Designing a minibinder against bacterial signal peptidase I

Target, bacterial signal peptidase I (possibly a single domain): MVAFLSARRVVVRGWSMAPTLLPGDYLLVDTSAYRSHPPRRGEVVLARDPQDPHRLLLKRVAGVPGDYLGQDADGLVHRLEGGVPPPTPLVRTWRMGEGEYFLVGEADAFSQDSRTFGPVPRETILGRAWLVYWPPHRWRRLG

Starting binder, 78 residues: QQTKEELRRQVREAHRNLRRDLREAAAERGSDSEEEVRRILREIKAFRREMLKKYYGFSDEELDALFKELDDDDDAGN

Predicted complex (target, then binder):
């Protein structure tokens, strides 16, 4: 089935994605982005907060199905490879099951994300945030 | 602090890039997406027009000239 293009406008209100996204940034979110391919590592997504169904989150995809992730003592999340020792001692690990994604904010002090609530199912991911279209000095595509 | 001419140039470039990117995405999804492309372009033009007036002191005449140009380009299929 051919899916049509669909997008929504979102205003950033929190600090969890600073400095990539700042409060007052206006985003275009492509809600049709994931009809033709699944979310990919490194993409910025709009997702439903699994701890508060009335709240939406903006986070970066740090893990996709099949990934093995570990968090070190400094809070950094590492993607791990089988048969390779971890680069540093890990305090927690997660294996991404089918349909599971690991979402991480960029400003640790302000981010409650999968490091707190674990992987999220695919259906919580609503679309890809791909463009900051206001204010003028922050106009740019997101990676 | 940007001048109005610099902002006009940035608006034209940003809109051209947006139109291109949306049409590329639409091409991947079939002809039914062109209505959504036009809707998104219209909404972002209206938003940018309002914010340029409010925060950068553009007159209605200045905005009419700029956004008529963008409307004509959108209608021409560029």
């Amino acid at each position: 089935m051919v899916a049509f293009l669909s997008a929504r406008r979102v205003v950033v209100r929190g600090w969890s994605m600073a400095p990539t996204l700042l409060p007052g940034d206006y985003l275009l979110v492509d809600t049709s982005a994931y009809r033709s391919h699944p979310p990919r590592r490194g993409e910025v997504v709009l997702a439903r907060d699994p701890q508060d169904p009335h709240r939406l989150l903006l986070k970066r995809v740090a893990g996709v199905p099949g990934d093995y992730l570990g968090q070190d003592a400094d809070g950094l999340v590492h993607r791990l490879e089988g048969g390779v020792p971890p680069p540093t001692p890990l305090v927690r690990t997660w294996r991404m099951g089918e349909g599971e994604y690991f979402l991480v904010g960029e400003a640790d002090a302000f981010s409650q994300d999968s490091r707190t609530f674990g992987p999220v199912p695919r259906e919580t991911i609503l679309g890809r945030a791909w463009l900051v279209y206001w204010p003028p000095h922050r106009w740019r595509r997101l990676g | 602090q940007q001048t109005k001419e610099e902002l006009r140039r940035q608006v034209r470039e940003a809109h051209r890039n947006l139109r291109r990117d949306l049409r590329e995405a639409a091409a991947e999804r079939g002809s039914d997406s062109e209505e959504e492309v036009r809707r998104i372009l219209r909404e972002i033009k209206a938003f940018r027009r309002e914010m340029l007036k409010k925060y950068y002191g553009f007159s209605d005449e200045e905005l009419d000239a700029l956004f008529k140009e963008l409307d004509d380009d959108d209608d021409a299929g560029n």

The binder lays two helices, joined by a loop, across target strands and their neighboring loops. This site offers aromatic side chains (Y26, W130, Y133, W134, W139), other nonpolar ones (L5, L28, P136) and charges (R9, D30, R128, R141). Every structure here is computed, and each verdict rests on a prediction rather than a measured affinity. Each step mutates the current lead, the best binder so far.

Step 1. L7->F + E36->Q. Binder L7, in helix 1, rests on target P136; E36, in helix 2, packs against target L5 and S6 and hydrogen-bonds to the A7 backbone. Together, the mutations are predicted to impair binding severely. No reliable pose emerges, so neither the added bulk nor the lost charge can be singled out.

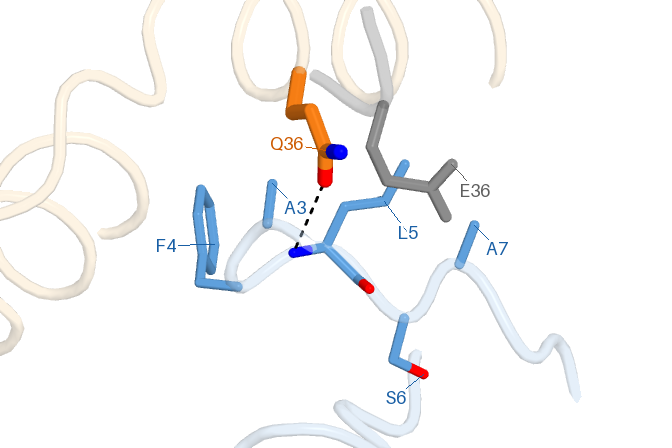
E36->Q near target L5, S6 and A7, with the old side chain gray, the new one orange and target residues blue. Each close-up shows one of several predicted models, with close polar atoms joined by dashes; the discussion ignores those that don't recur across predictions.

Step 2. R29->K + R48->D. Binder R29, in helix 1, forms a salt bridge with target D30, hydrogen-bonds to S32 and packs along A3 to L5; R48, in helix 2, lies against target W139. Relative to the current lead, the pair seems to strongly disfavor the modelled complex. The pose is uncertain, but lysine offers fewer hydrogen bonds than arginine, and aspartate is a poor partner for a tryptophan face.

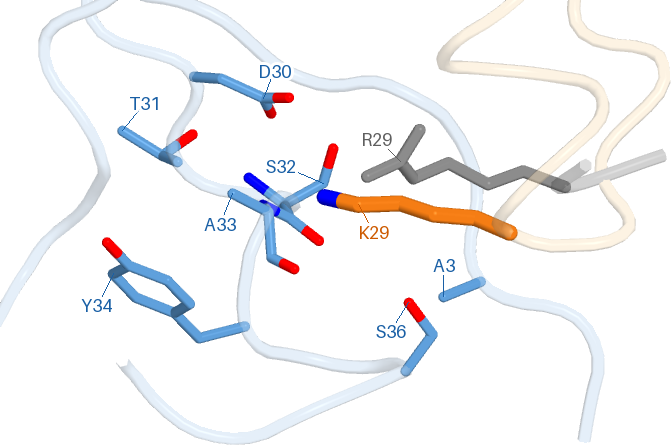
R29->K near target D30 and S32, with the variant laid onto the earlier design's pose.

Step 3. D21->A + R29->K. Binder D21, in helix 1, touches target W130 and pairs with R141, while R29 holds target D30 and S32. These mutations are expected to lower affinity. Binder A21 still touches W130 and E24 takes over R141, but K29 loses the D30 bridge, a plausible cost. The starting design stays.

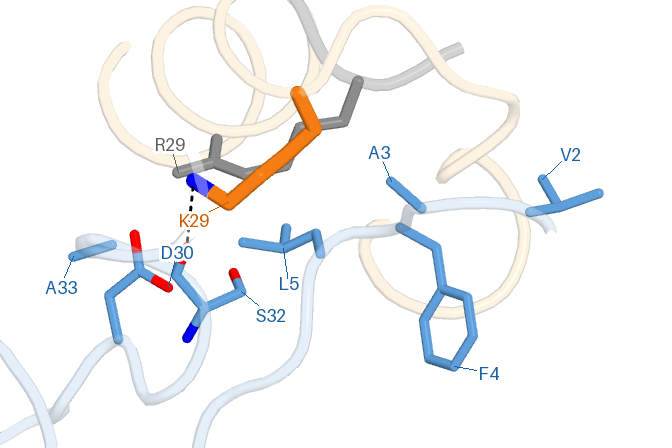
R29->K beside target F4, D30 and S32.

Step 4. D21->A + A25->Y. Binder D21 contacts target W130 and R141; A25, a turn further along, only grazes target L5. With both mutations, the binder is predicted to bind more readily, and it becomes the current lead. Y25 packs on target L5, D30 and W130 and hydrogen-bonds to D30, probably filling space that alanine leaves empty. Binder A21 and N17 now meet target W139 and E28 pairs with R141, while L7, Q10 and V11 lose their packing.

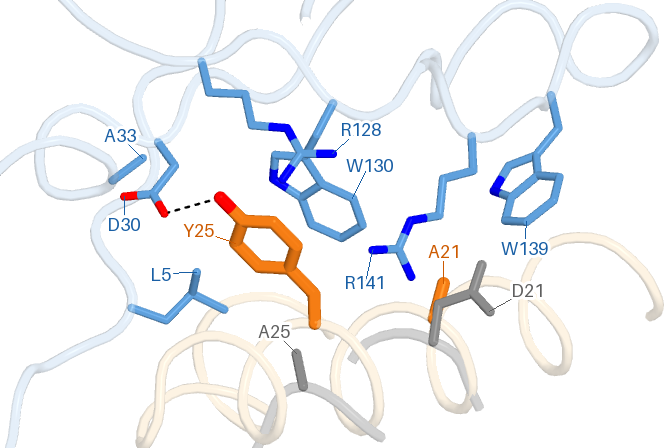
D21->A + A25->Y among target D30, W130, W139 and R141, with the old binder laid onto the new pose.

Step 5. L7->F. Binder L7 now only brushes target P136. The predicted hold on the target is neither tighter nor looser, so leucine stays. F7 finds no lasting contact, suggesting a peripheral position. This casts suspicion on E36->Q in step 1, although the lead has since changed.

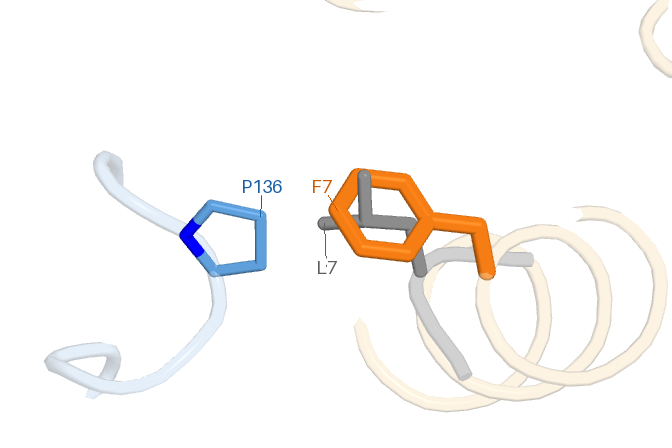
L7->F near target P136.

Step 6. A14->E + F47->M. Binder A14, in helix 1, sits on target W139; F47, in helix 2, nestles among target Y26, Y133 and W134. The variant is likely a far poorer binder than the current lead, and no trustworthy pose is found. Either a carboxylate against tryptophan or the loss of a ring from the aromatic cluster could be responsible.

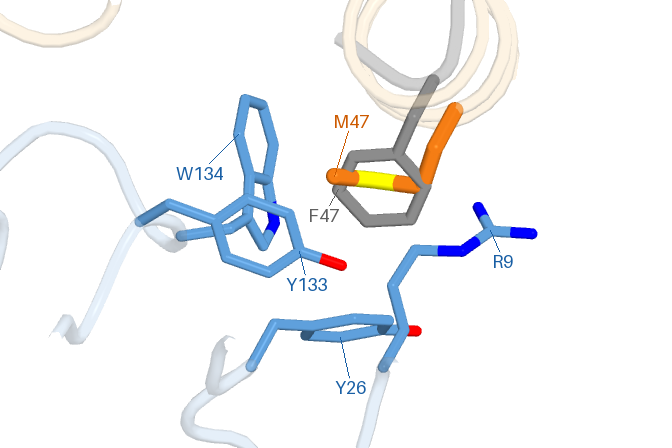
F47->M among target R9, Y26, Y133 and W134.

Step 7. Y25->M + R29->T. Both binder residues bond to target D30, with Y25 also covering L5 and W130, and R29 reaching S32. When introduced, these mutations impair predicted binding. M25 still packs on D30 and W130, but T29 merely skims target A3. Neither bonds to D30, which probably explains the decline.

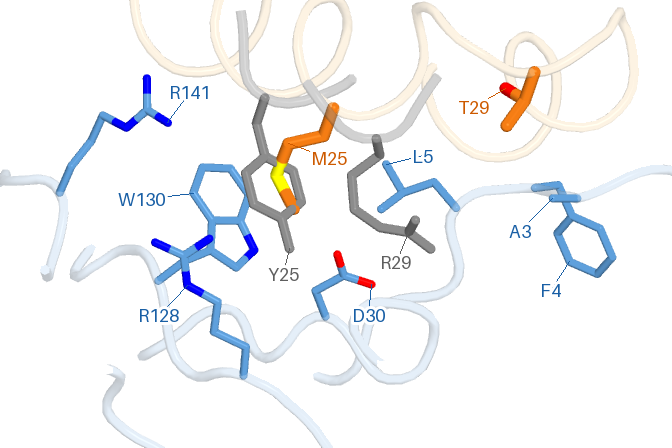
Y25->M + R29->T around target A3, D30 and W130.

Step 8. S33->I + I44->S. Binder S33, in the loop, has no stable target contact; I44, in helix 2, packs on target L28 and Y133. Against the current lead, the pair seems to greatly disfavor complex formation in the prediction. I33 reaches target F4, but S44 loses its contacts and binder R48 lets go of target Y133 and W134. Serine is probably too small and polar for this patch.

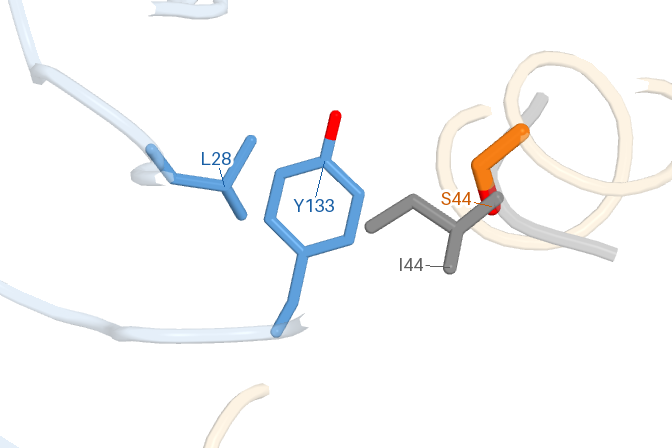
I44->S near target L28 and Y133.

Step 9. Y25->R + S31->G. Binder Y25 spans target L5, D30 and W130; S31, in the loop, hydrogen-bonds to the target's A3 backbone. This combination is expected to reduce affinity. R25 keeps the packing and forms a salt bridge with D30, but lies close to the positive target R128. That repulsion, or G31 losing the hydrogen bond, may outweigh the new bridge.

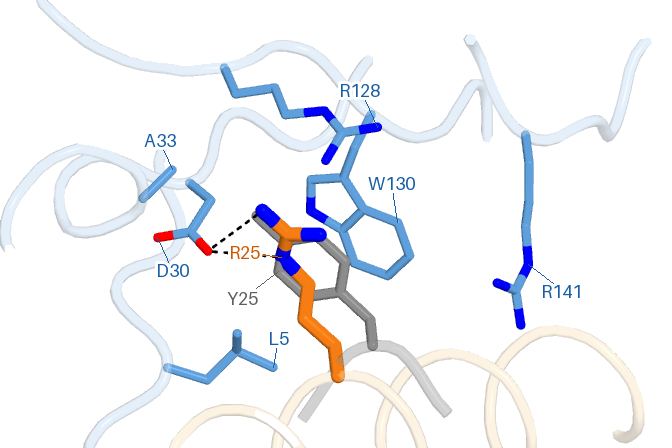
Y25->R among target D30, R128 and W130.

Step 10. E28->F + L52->Q. Binder E28, in helix 1, pairs with target R141; L52, in helix 2, packs on target W134. So altered, the binder is predicted to bind less readily. F28 only grazes target R40 and R128, and Q52 scarcely reaches W134. A salt bridge and a nonpolar contact fade together, and either may matter.

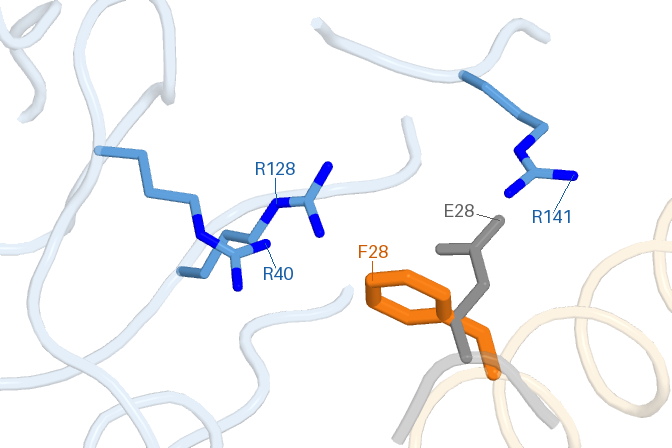
E28->F near target R40, R128 and R141.

Step 11. L22->F + F47->Y. Binder L22, in helix 1, lies on target W130, and F47 meets target Y26, Y133 and W134. The computed hold on the target is much looser, with no dependable pose. Both side chains grow, so crowding is possible, as is an unsatisfied tyrosine hydroxyl.

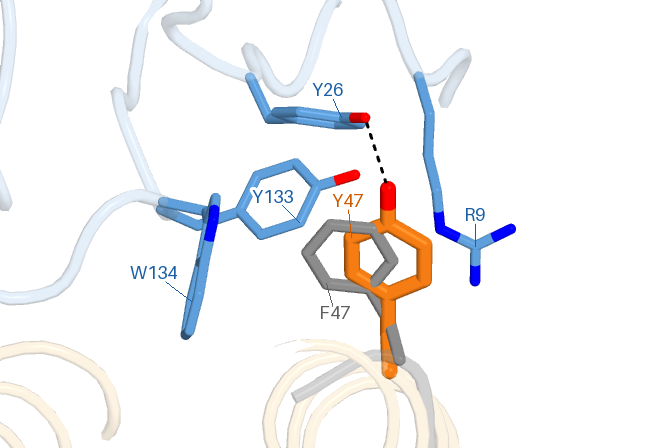
F47->Y among target R9, Y26, Y133 and W134.

Step 12. Y25->A + E28->A. Binder Y25 packs on target W130 and bonds to D30, while E28 bridges to target R141. This is likely a much weaker binder than the current lead, and it cannot be placed with confidence. The starting design also has A25, but retains D21 to pair with R141; losing the ring and both acids may be too much.

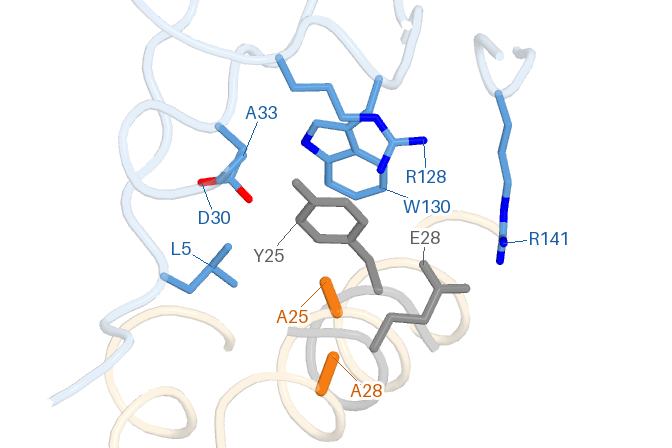
Y25->A + E28->A near target D30, W130 and R141.

Step 13. A14->S + M51->Q. Binder A14 touches target W139, and M51, in helix 2, touches target W134. Introduced together, the mutations improve predicted binding, and both are carried forward. Each keeps its tryptophan partner, while binder L7 regains target P136 and A21 adds W130. Uncharged polar groups may suit these spots, but the contacts do not reveal which mutation helps.

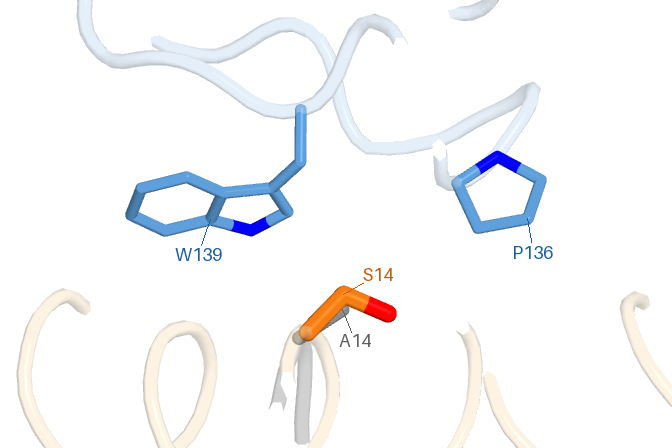
A14->S beside target P136 and W139.

Step 14. S33->L. Binder S33, in the loop, makes no persistent target contact. Relative to the current lead, leucine seems to favor the modelled complex, and it is kept. L33 only brushes target F4, but binder L18 gains target L131 and Y133 and S14 gains P136, while A21 leaves W130 and W139. The benefit may be indirect, through a reseating of helix 1. It also points toward I44->S as the trouble in step 8, though isoleucine and leucine need not behave alike.

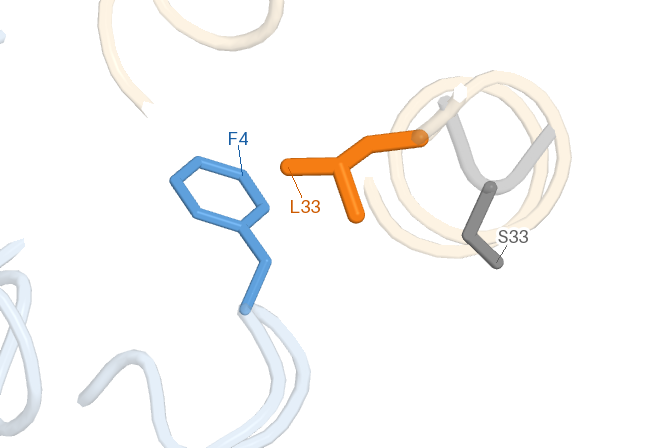
S33->L near target F4.

Step 15. E28->N. Binder E28 forms a salt bridge with target R141. The mutation is expected to lower affinity. Shorter and uncharged, N28 has no stable contact. Binder E24 picks up R141, yet the S14 and L18 contacts gained in step 14 disappear, suggesting that the E28 bridge helps position the helix.

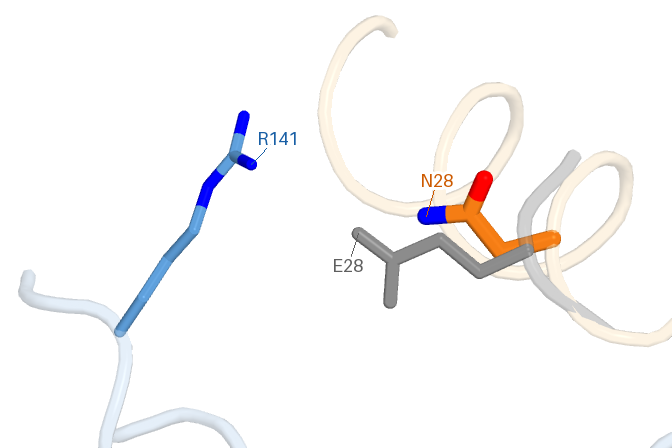
E28->N near target R141.

Step 16. R38->Q + E43->A. Neither of these helix 2 residues steadily touches the target, although binder E43 pairs with target R9 in the starting design. With these mutations, the binder is predicted to bind far less readily. Q38 stays clear of the target, A43 grazes R9, and binder S14 and L18 lose their step 14 contacts. The contacts do not account for so large a drop.

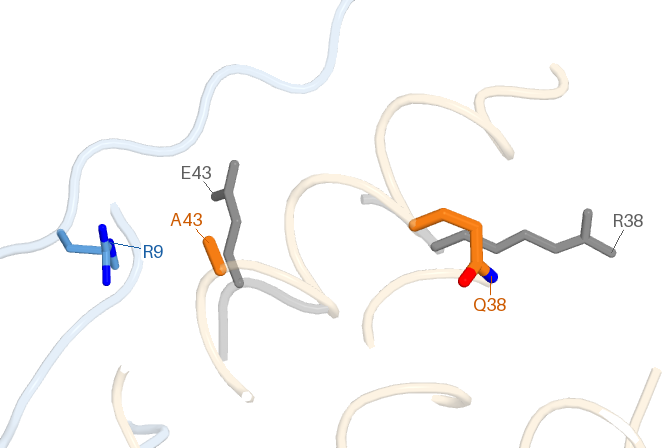
R38->Q + E43->A near target R9.

The best design overall is the lead from step 14, carrying A14->S + D21->A + A25->Y + S33->L + M51->Q. It has a confidently modelled interface and is predicted to bind far better than the start.

Final binder: QQTKEELRRQVRESHRNLRRALREYAAERGSDLEEEVRRILREIKAFRREQLKKYYGFSDEELDALFKELDDDDDAGN

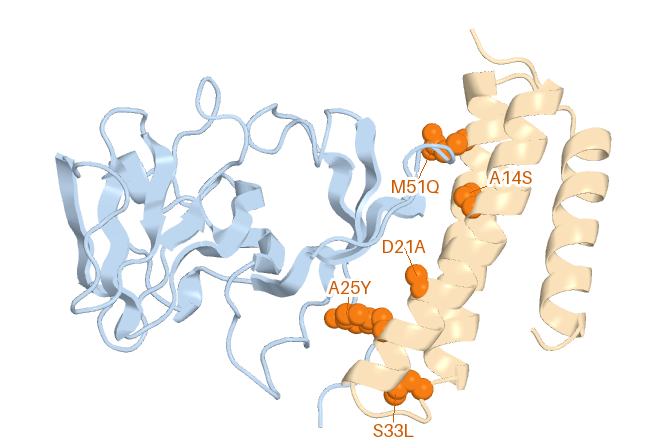
The final complex, with the target pale blue, the binder pale orange and side chains that differ from the start as orange spheres.

What does this target want? The predictions favor nonpolar packing on its aromatic surface, supported by well-placed charges. On binder helix 1, that means tyrosine at 25 to cover target W130 and bond to D30, glutamate at 28 for target R141, and arginine at 29 for target D30 and S32. Binder leucines 18 and 22 pack along target W130, L131 and Y133, and a small, uncharged residue at 14 sits against W139. In the binder's loop, leucine is favored over serine at 33.

On helix 2, the favored designs keep I44 and F47 against target Y133 and its neighbors, with R48, Q51, L52 and Y56 around target W134. The predictions argue against removing the charge at binder 28 or 29, shortening R29, placing a positive charge near target R128, putting acids at 14 or 48, shrinking I44, or replacing F47. Even E43 and R38, with no steady contacts, deserve caution. Apart from the results at 28 and 33, these preferences rest on paired mutations or modelled contacts, so they remain inferences.